User: The target is a type II toxin-antitoxin system RelE/ParE family toxin from unclassified Bradyrhizobium.
Target sequence: MMVEYAASARRDLEGIAAYYRIASGAEVAKLASEHLRHVIDLIAKNPRIGRVVAGRPQVRAFVVPNYPYKLFYRERDNATEILRIYHTSRRPF
Starting binder, the first parent sequence: NNSLENKDGSPPYDKEEREFARLVVKLQVAMKKGKSKKELAKIMKELKKALKKYGYKLAAKEIEKAIKELEKKSPEEVVSMVVKVIIKVFNAKR

Predicted structure:
Amino acid sequence: MMVEYAASARRDLEGIAAYYRIASGAEVAKLASEHLRHVIDLIAKNPRIGRVVAGRPQVRAFVVPNYPYKLFYRERDNATEILRIYHTSRRPF
Amino acid sequence: NNSLENKDGSPPYDKEEREFARLVVKLQVAMKKGKSKKELAKIMKELKKALKKYGYKLAAKEIEKAIKELEKKSPEEVVSMVVKVIIKVFNAKR
């Protein structure tokens, strides 16, 4: 399954990498990005692994283990589209 | 309806789901790194134990079956079997 990233998801990924680079250094940032890629690869091969988001029947969410993030995605005809990667404590407003 | 988190701000994911997700991702990473069948079986046994701990006995039995299949099937095939079991668990109704 091909993987596509919404513009917002690309920004989320860049922000997570920048955060860890500043907070913990380049090697920690690289490990975090690599872990996110592993999770995304699992989802692309197994798109039903995430739970359907209430009120959004085509959107699924999957926890990013070992990091405080949740990944949101949907299936497209020939791709898994990554929509957002939210910090689990984050709130709108 | 736009909330991607629990409305009360608690973790959006319970302890069971987080533990199973951790072990499934660990298993996938180990398989992709070319870890031995013995190492893969160890992770699958951890997953089986976690499933039993939280009362998913049928799923745990399916994982035990998958462990035995490592003798006959590729790691990729067996990991796929394990992921399919976990999909059923994550989508089960309580």
């Amino acid at each position: 399954m091909m993987v596509e990233y919404a513009a917002s998801a690309r920004r989320d990924l860049e922000g997570i990498a920048a955060y860890y680079r500043i907070a913990s250094g380049a090697e920690v940032a690289k490990l975090a990005s690599e872990h996110l890629r592993h999770v995304i690869d699992l989802i692309a091969k197994n798109p039903r692994i995430g739970r359907v988001v209430a009120g959004r029947p085509q959107v699924r969410a999957f926890v990013v283990p070992n990091y405080p993030y949740k990944l949101f995605y949907r299936e497209r005809d020939n791709a898994t589209e990554i929509l957002r990667i939210y910090h689990t404590s984050r709130r709108p407003f | 309806n736009n909330s991607l988190e629990n409305k009360d701000g608690s973790p959006p994911y319970d302890k069971e789901e987080r533990e199973f997700a951790r072990l499934v991702v660990k298993l996938q990473v180990a398989m992709k790194k070319g870890k031995s069948k013995k190492e893969l079986a160890k992770i699958m046994k951890e997953l089986k134990k976690a499933l039993k701990k939280y009362g998913y006995k049928l799923a745990a039995k399916e994982i035990e079956k998958a462990i035995k299949e490592l003798e006959k099937k590729s790691p990729e095939e067996v990991v796929s079997m394990v992921v399919k079991v976990i999909i059923k668990v994550f989508n089960a109704k309580r």
Every structure here is modelled, and every verdict on binding is a prediction read from the modelled interface, not a measurement.

User: Take p.Lys7Arg together with p.Arg22Met in the binder. Should the variant be tagged better, worse or tie for predicted binding?

Expert: Lys7 sits in the binder's opening loop and only grazes the target's Arg91. Arg22, on the first helix, lies against the target's Pro65. Tag it worse, by a large predicted margin. The model finds no placement it trusts for the variant, so there are no new contacts to read. Methionine keeps some bulk but loses arginine's positive charge, which may matter, though the two changes aren't separated.

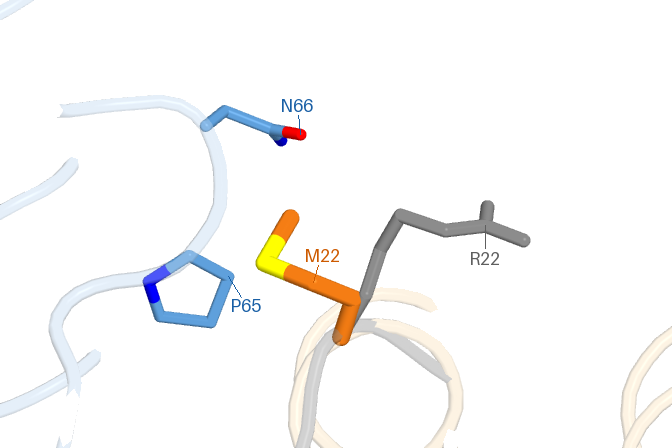
Close-up of p.Arg22Met near the target's Pro65 and Asn66, with the old side chain gray, the new one orange and the target's residues blue. Only one of the repeated predictions is pictured each time, with dashes for its possible hydrogen bonds; the text goes by what most predictions agree on, which may be fewer bonds.

User: Next, p.Glu17Arg. Is this variant predicted to be a downgrade from the parent sequence?

Expert: Glu17 is on the first helix, where it packs against the target's Arg51 and forms a salt bridge with it. Yes, a large predicted downgrade. The variant has no reliable modelled pose. The likely reason is charge: arginine replaces an attraction to Arg51 with a repulsion.

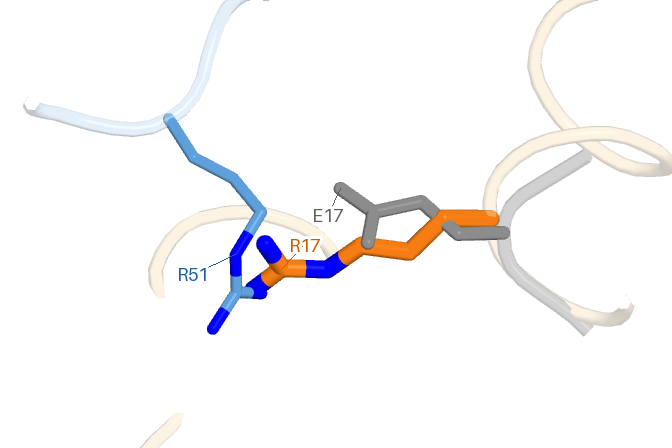
Close-up of p.Glu17Arg beside the target's Arg51, with the variant laid onto the parent's pose.

User: p.Asp8Phe with p.Val29Ala: going by the prediction, keep the variant or drop it?

Expert: Asp8, in the opening loop, makes slight contact with the target's Arg91. Val29, on the first helix, packs against the target's His38. Drop it; binding is predicted to suffer. Again the model can't place the variant with confidence. Alanine is smaller than valine and may leave His38 less well covered, but the change at Asp8 could be to blame instead.

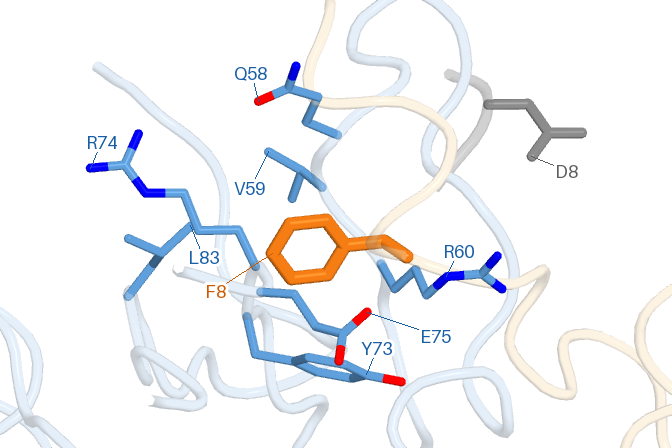
Close-up of p.Asp8Phe among target residues including Gln58, Arg60, Tyr73, Glu75 and Leu83, with the variant laid onto the parent's pose.

User: Weaker or stronger, by prediction: the binder with p.Glu5Ser and p.Gln28Glu?

Expert: Glu5 is a loop residue that lightly touches the target's His87 and Arg90. Gln28, on the first helix, packs on the target's Leu42, and its side chain hydrogen-bonds to the backbone of His38. Weaker, and by a lot in the prediction. No dependable pose comes out. One possible cause is that Glu28 puts a negative charge near the target's Asp41; losing the charge of Glu5 is another.

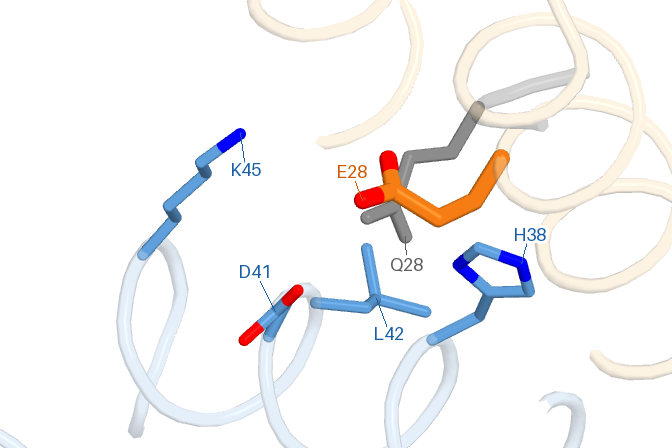
Close-up of p.Gln28Glu near the target's His38, Asp41, Leu42 and Lys45.

User: Hypothetically, would p.Leu4Phe plus p.Ile87Lys make this binder worse or better at binding the target?

Expert: Leu4, in the opening loop, packs on the target's Phe72 and Tyr86. Ile87, on the last helix, packs on the target's Arg48 and Ile49. Worse, and far worse by prediction, with no pose the model stands behind. Lysine would set a positive charge beside Arg48 where a greasy side chain had been, a plausible cost. The pair doesn't show how much the larger Phe4 contributes.

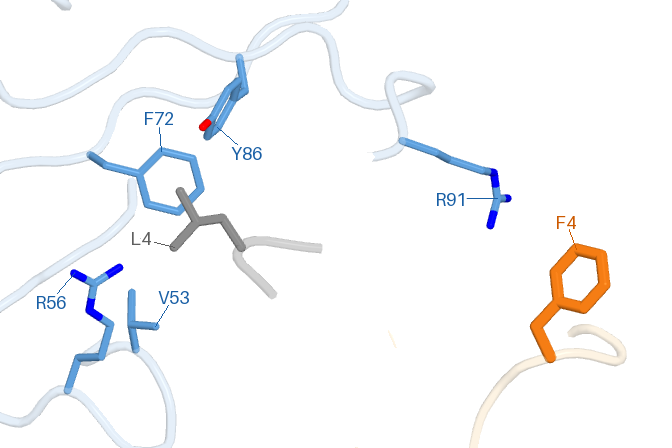
Close-up of p.Leu4Phe near the target's Val53, Arg56, Phe72, Tyr86 and Arg91, with the variant laid onto the parent's pose.

User: p.Gln28Arg on its own: better, worse or tie, as predicted?

Expert: The parent sequence still has Gln28, packed on the target's Leu42 and hydrogen-bonded through its side chain to the backbone of His38. Worse, says the prediction. The variant's pose can't be trusted, so the cause is uncertain. Arginine might be drawn to the target's Asp41, but it also brings a positive charge near Lys45.

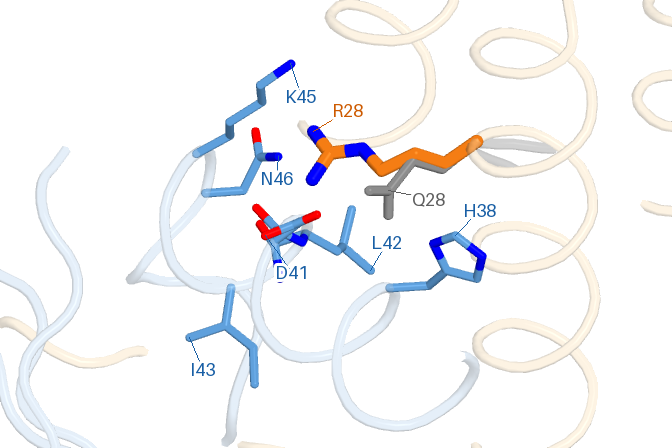
Close-up of p.Gln28Arg near the target's His38, Asp41, Leu42 and Lys45, with the variant laid onto the parent's pose.

User: Is p.Glu17Phe predicted to be a downgrade from the parent sequence?

Expert: The residue replaced is the same Glu17 that pairs with the target's Arg51. Yes, a downgrade, and a large one in the prediction. No credible pose emerges. Phenylalanine offers plenty of surface but no negative charge to answer Arg51, which probably counts against it.

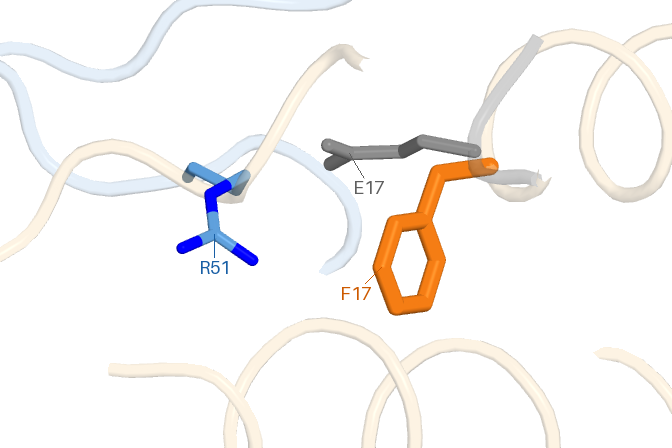
Close-up of p.Glu17Phe beside the target's Arg51, with the variant laid onto the parent's pose.

User: p.Glu5Gln, a single change: keep it or drop it on the prediction?

Expert: Glu5 makes only light contact with the target's His87 and Arg90. Drop it; predicted binding suffers badly. The model doesn't settle on a pose. Glutamine is about the same size but uncharged, so lost attraction to Arg90 is a possible reason. Even so, such light contacts don't really account for so large a drop.

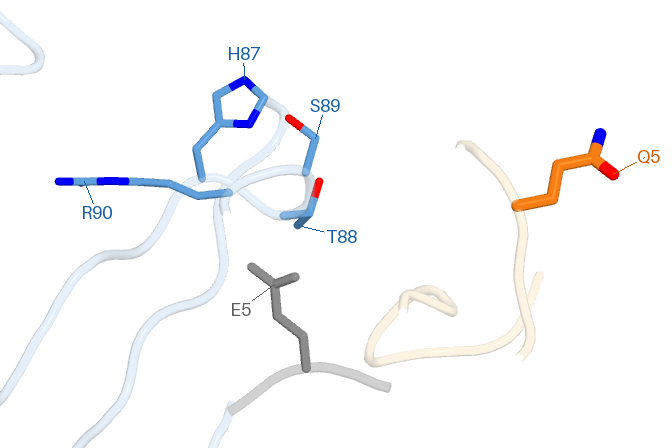
Close-up of p.Glu5Gln near the target's His87, Thr88, Ser89 and Arg90, with the variant laid onto the parent's pose.

User: Weaker or stronger, by prediction: the binder with p.Gly9Ser and p.Ala21Ile?

Expert: Gly9, in the loop, has no steady contact with the target. Ala21, on the first helix, packs on the target's Phe62. Weaker, by a wide predicted margin, and without a firm pose. Isoleucine is much bulkier than alanine and may crowd Phe62, though serine at position 9 can't be ruled out as the cause.

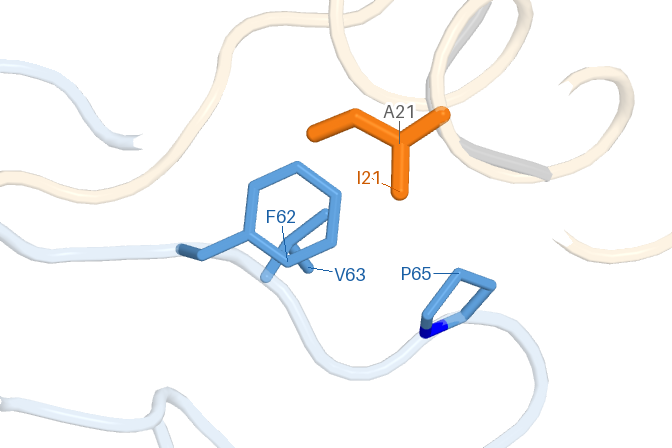
Close-up of p.Ala21Ile near the target's Phe62, Val63 and Pro65, with the variant laid onto the parent's pose.

User: Hypothetically, would p.Asn91Gln make the binder worse or better at binding the target?

Expert: Asn91 is near the end of the last helix, and its side chain hydrogen-bonds to the backbone of the target's Arg48. Worse, and far worse as predicted. The variant is left without a convincing pose. Glutamine carries the same amide on a longer side chain, so the likely problem is size rather than polarity.

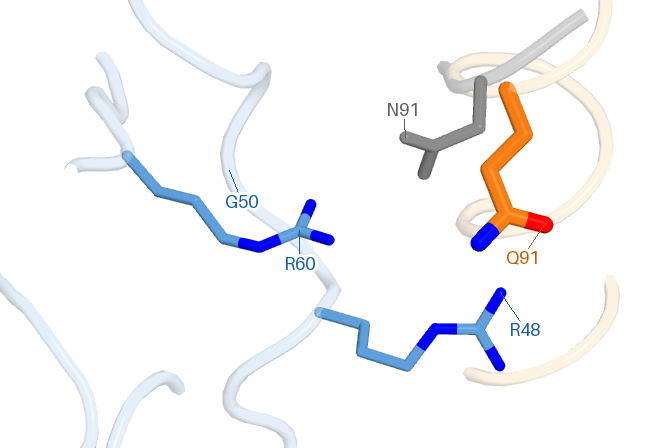
Close-up of p.Asn91Gln near the target's Arg48, Gly50 and Arg60, with the variant laid onto the parent's pose.

User: p.Arg18Tyr: better, worse or tie, as predicted?

Expert: Arg18, on the first helix, just brushes the target's Val63 and Tyr67. Better, by prediction, so this variant becomes the parent sequence. Tyr18 packs on the target's Val63 and Pro65, and its side chain hydrogen-bonds to the backbone of Asn66. The binder also shifts: Val25 gains Phe62 and Ile86 gains Ile49, while Val24 loses Leu42. An aromatic ring with a polar hydroxyl probably suits this mixed surface better than arginine, and here a single change carries the gain.

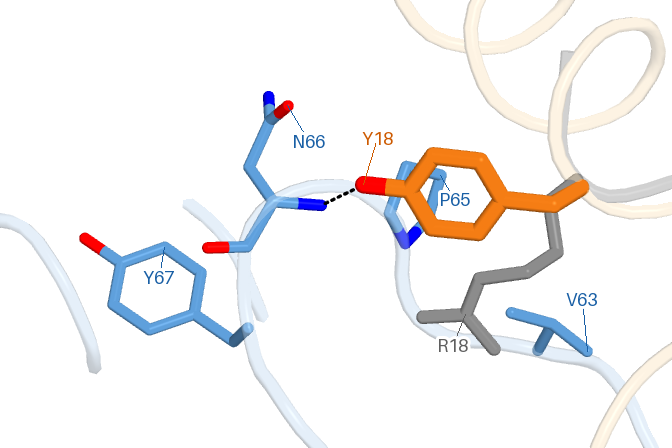
Close-up of p.Arg18Tyr near the target's Val63, Pro65, Asn66 and Tyr67.

User: With Tyr18 in place, is p.Glu17Met plus p.Lys32Glu predicted to be a downgrade from the parent sequence?

Expert: Glu17 still has its salt bridge with the target's Arg51. Lys32, further along the same helix, has one with the target's Asp41. Yes, a large predicted downgrade, with no pose worth trusting. Methionine removes one charge pairing and Glu32 turns the other into a repulsion. Either could be responsible.

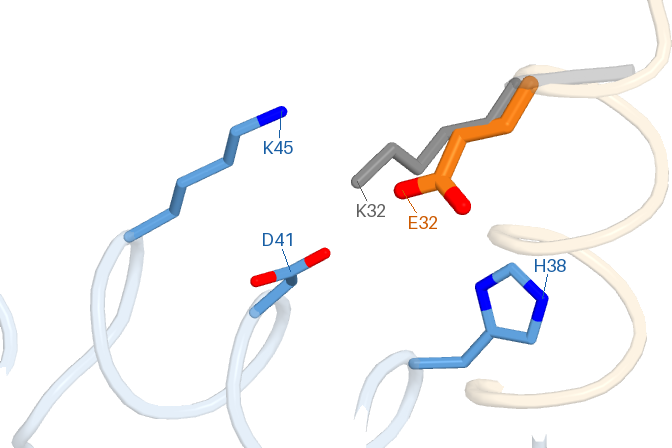
Close-up of p.Lys32Glu near the target's His38, Asp41 and Lys45, with the variant laid onto the parent's pose.

User: p.Leu4Ile with p.Val83Ile: keep or drop, on the prediction?

Expert: In this parent, Leu4 merely skims the target's Thr88. Val83, on the last helix, packs on the target's Leu42 and Asn46. Keep it; binding is predicted to improve, and the variant becomes the parent sequence. Ile4 has no steady contact, while Ile83 holds both of its predecessor's. Elsewhere, Glu17 now packs on Val63, and the binder's Arg94 comes near the like-charged Arg51. Isoleucine's extra bulk at position 83 may help, but the two changes aren't told apart.

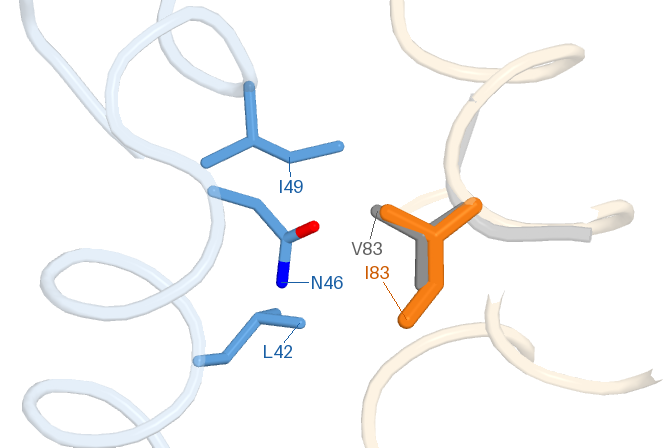
Close-up of p.Val83Ile near the target's Leu42, Asn46 and Ile49.

User: Weaker or stronger, by prediction: the binder with p.Gln28His and p.Lys32Arg?

Expert: In the current pose, Gln28 hydrogen-bonds to the target's Asp41 and packs on Leu42. Lys32 has its salt bridge with Asp41 and sits near the like-charged Lys45. Stronger, as predicted, and this becomes the parent sequence. His28 and Arg32 keep all of those contacts, while Ile83 loses Leu42. The contacts therefore don't explain the gain. They show only that both replacements preserve the chemistry around Asp41.

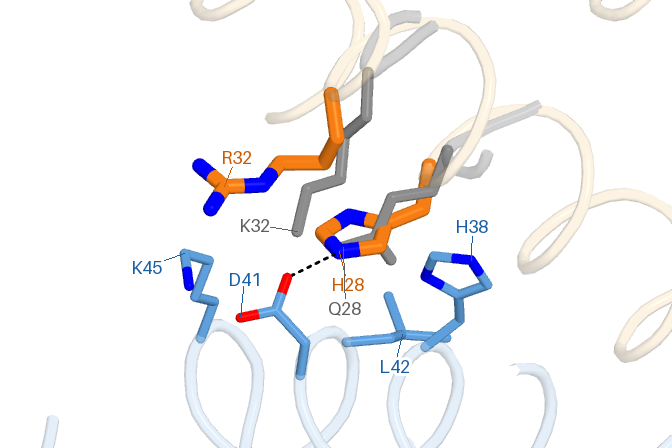
Close-up of p.Gln28His and p.Lys32Arg near the target's His38, Asp41, Leu42 and Lys45.

User: Hypothetically, would p.His28Phe with p.Arg32Lys make this binder worse or better at binding the target?

Expert: His28 hydrogen-bonds to the target's Asp41 and packs on Leu42, and Arg32 forms a salt bridge with Asp41. Worse, by prediction. Phe28 packs on Asp41, Leu42 and Lys45, Lys32 keeps the salt bridge, and Ile83 regains Leu42. What goes missing is the hydrogen bond to Asp41, which phenylalanine can't make. That is the likeliest reason, though position 32 changes too.

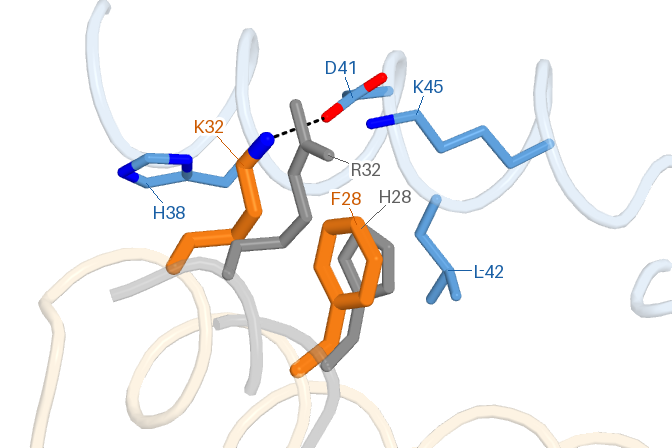
Close-up of p.His28Phe and p.Arg32Lys near the target's His38, Asp41, Leu42 and Lys45.

User: p.Asp8Leu with p.Arg32Ala: better, worse or tie, as predicted?

Expert: Asp8 lightly touches the target's Arg90, and Arg32 holds its salt bridge with Asp41. Tie: predicted binding is about the same, and the parent sequence stays. Leu8 just reaches Ser89, Ala32 has no steady contact, and the binder shifts. Losing a salt bridge without a predicted penalty is surprising. The shift or Leu8 may compensate, but the contacts don't settle it.

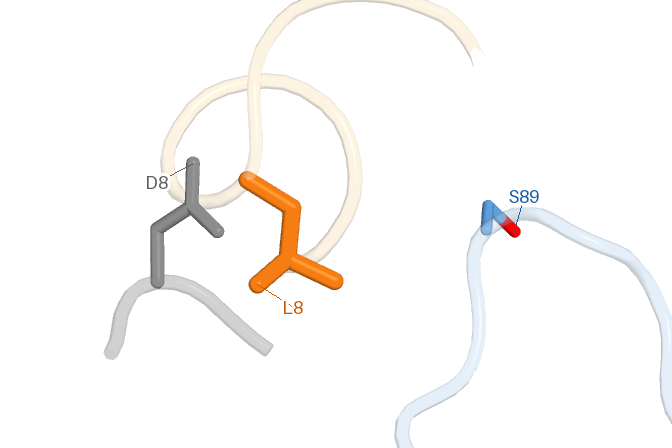
Close-up of p.Asp8Leu near the target's Ser89.

User: Is p.Ala21Val plus p.Val29Lys predicted to be a downgrade from the parent sequence?

Expert: Ala21 packs on the target's Phe62, and Val29 on the target's His38. Yes, a large predicted downgrade. Yet the contacts look richer: Val21 reaches Phe62 and Pro65, Lys29 stays on His38 and hydrogen-bonds to His35, and Asp8 packs on Phe72 as the binder shifts. The contacts don't explain the loss, which is a reminder that more of them needn't mean a better prediction.

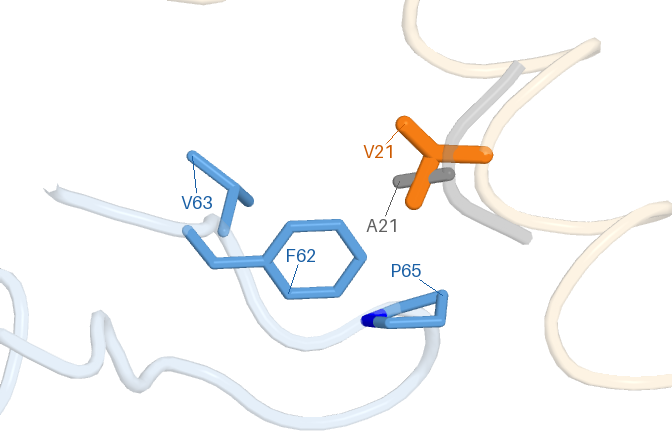
Close-up of p.Ala21Val near the target's Phe62, Val63 and Pro65.

User: p.Ala21Lys with p.Ile83Met: keep or drop, on the prediction?

Expert: Ala21 packs on the target's Phe62, and Ile83 on the target's Asn46. Drop it; binding is predicted to suffer. Lys21 remains on Phe62, and Met83 touches Leu42 and Asn46. The binder shifts, bringing Glu5 and Gly9 to Ala54 and Asp8 to Phe72, while Val25 loses Val39. Giving up that greasy contact may be part of the cost, but neither change can be singled out.

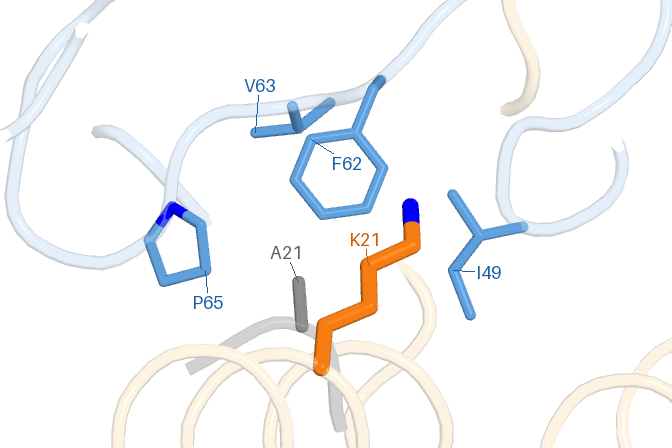
Close-up of p.Ala21Lys near the target's Ile49, Phe62, Val63 and Pro65.

User: Weaker or stronger, by prediction: the binder with p.Asp8Ala and p.His28Arg?

Expert: Asp8 scarcely meets the target's Arg90, while His28 hydrogen-bonds to Asp41 and packs on Leu42. Weaker, as predicted. Ala8 has no steady contact. Arg28 packs on Asp41 and Leu42 and gains a salt bridge with Asp41, but it sits near the like-charged Lys45. The pose shifts, and Ile83 regains Leu42. Repulsion from Lys45 may offset the new salt bridge, though Ala8 could also contribute.

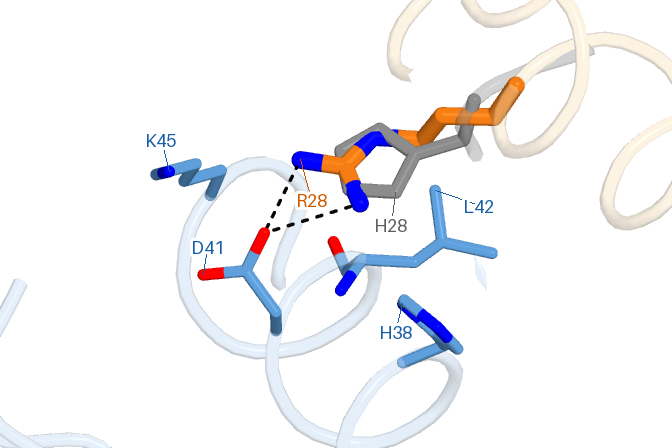
Close-up of p.His28Arg near the target's His38, Asp41, Leu42 and Lys45.

User: Which sequence is the overall best, and what does this target want from a binder?

Expert: The best is the parent carrying p.Leu4Ile, p.Arg18Tyr, p.Gln28His, p.Lys32Arg and p.Val83Ile, predicted to bind far better than the starting sequence.
Final binder sequence: NNSIENKDGSPPYDKEEYEFARLVVKLHVAMRKGKSKKELAKIMKELKKALKKYGYKLAAKEIEKAIKELEKKSPEEVVSMVIKVIIKVFNAKR

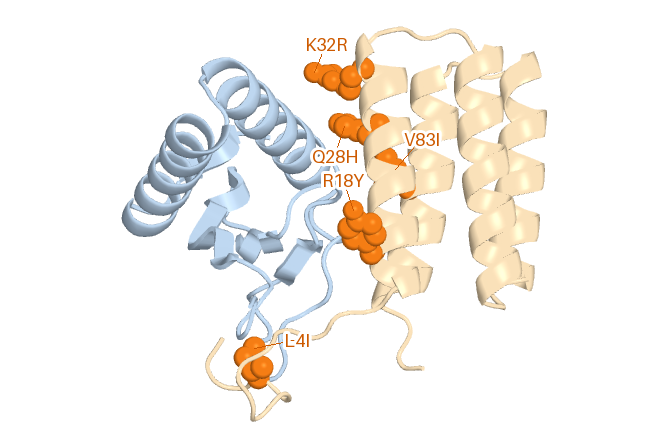
The whole final complex, with the target pale blue, the binder pale orange and the side chains that differ from the start shown as orange spheres.

Expert: The predictions favor two binder helices, the first and the last, laid across a target surface that mixes greasy patches with charge.

On the first helix, the clearest lesson is position 18, where tyrosine alone brings a gain by covering Val63 and Pro65 and bonding to the backbone of Asn66. Position 17 favors glutamate: arginine and phenylalanine each fail alone, and methionine fails in a pair. The final model shows Glu17 against Val63 rather than bridged to Arg51, so its role may have changed. Position 28 favors a neutral polar side chain that can bond to Asp41. Arginine does worse alone, while glutamate and phenylalanine do worse in pairs. Position 32 can pair with Asp41 through lysine or arginine, but the tie with alanine leaves its importance in doubt.

Small alanine at 21, valine at 29 and arginine at 22 look worth keeping, though their replacements were only judged alongside other changes. Val25 covers Val39, Phe62 and Pro65, but no replacement is considered.

On the last helix, keep asparagine at 91, since even glutamine is predicted to be far worse. Greasy side chains suit 83, 86, 87 and 90, around Asn46, Arg48 and Ile49. Isoleucine at 83 and the loss from lysine at 87 both come from pairs, and 86 and 90 are never varied.

In the loop, keep Glu5, whose loss is costly in the prediction for reasons the contacts don't make clear. Avoid placing positive charge by Arg51 or Lys45, avoid extra bulk at 21, and don't judge a change by its number of contacts alone.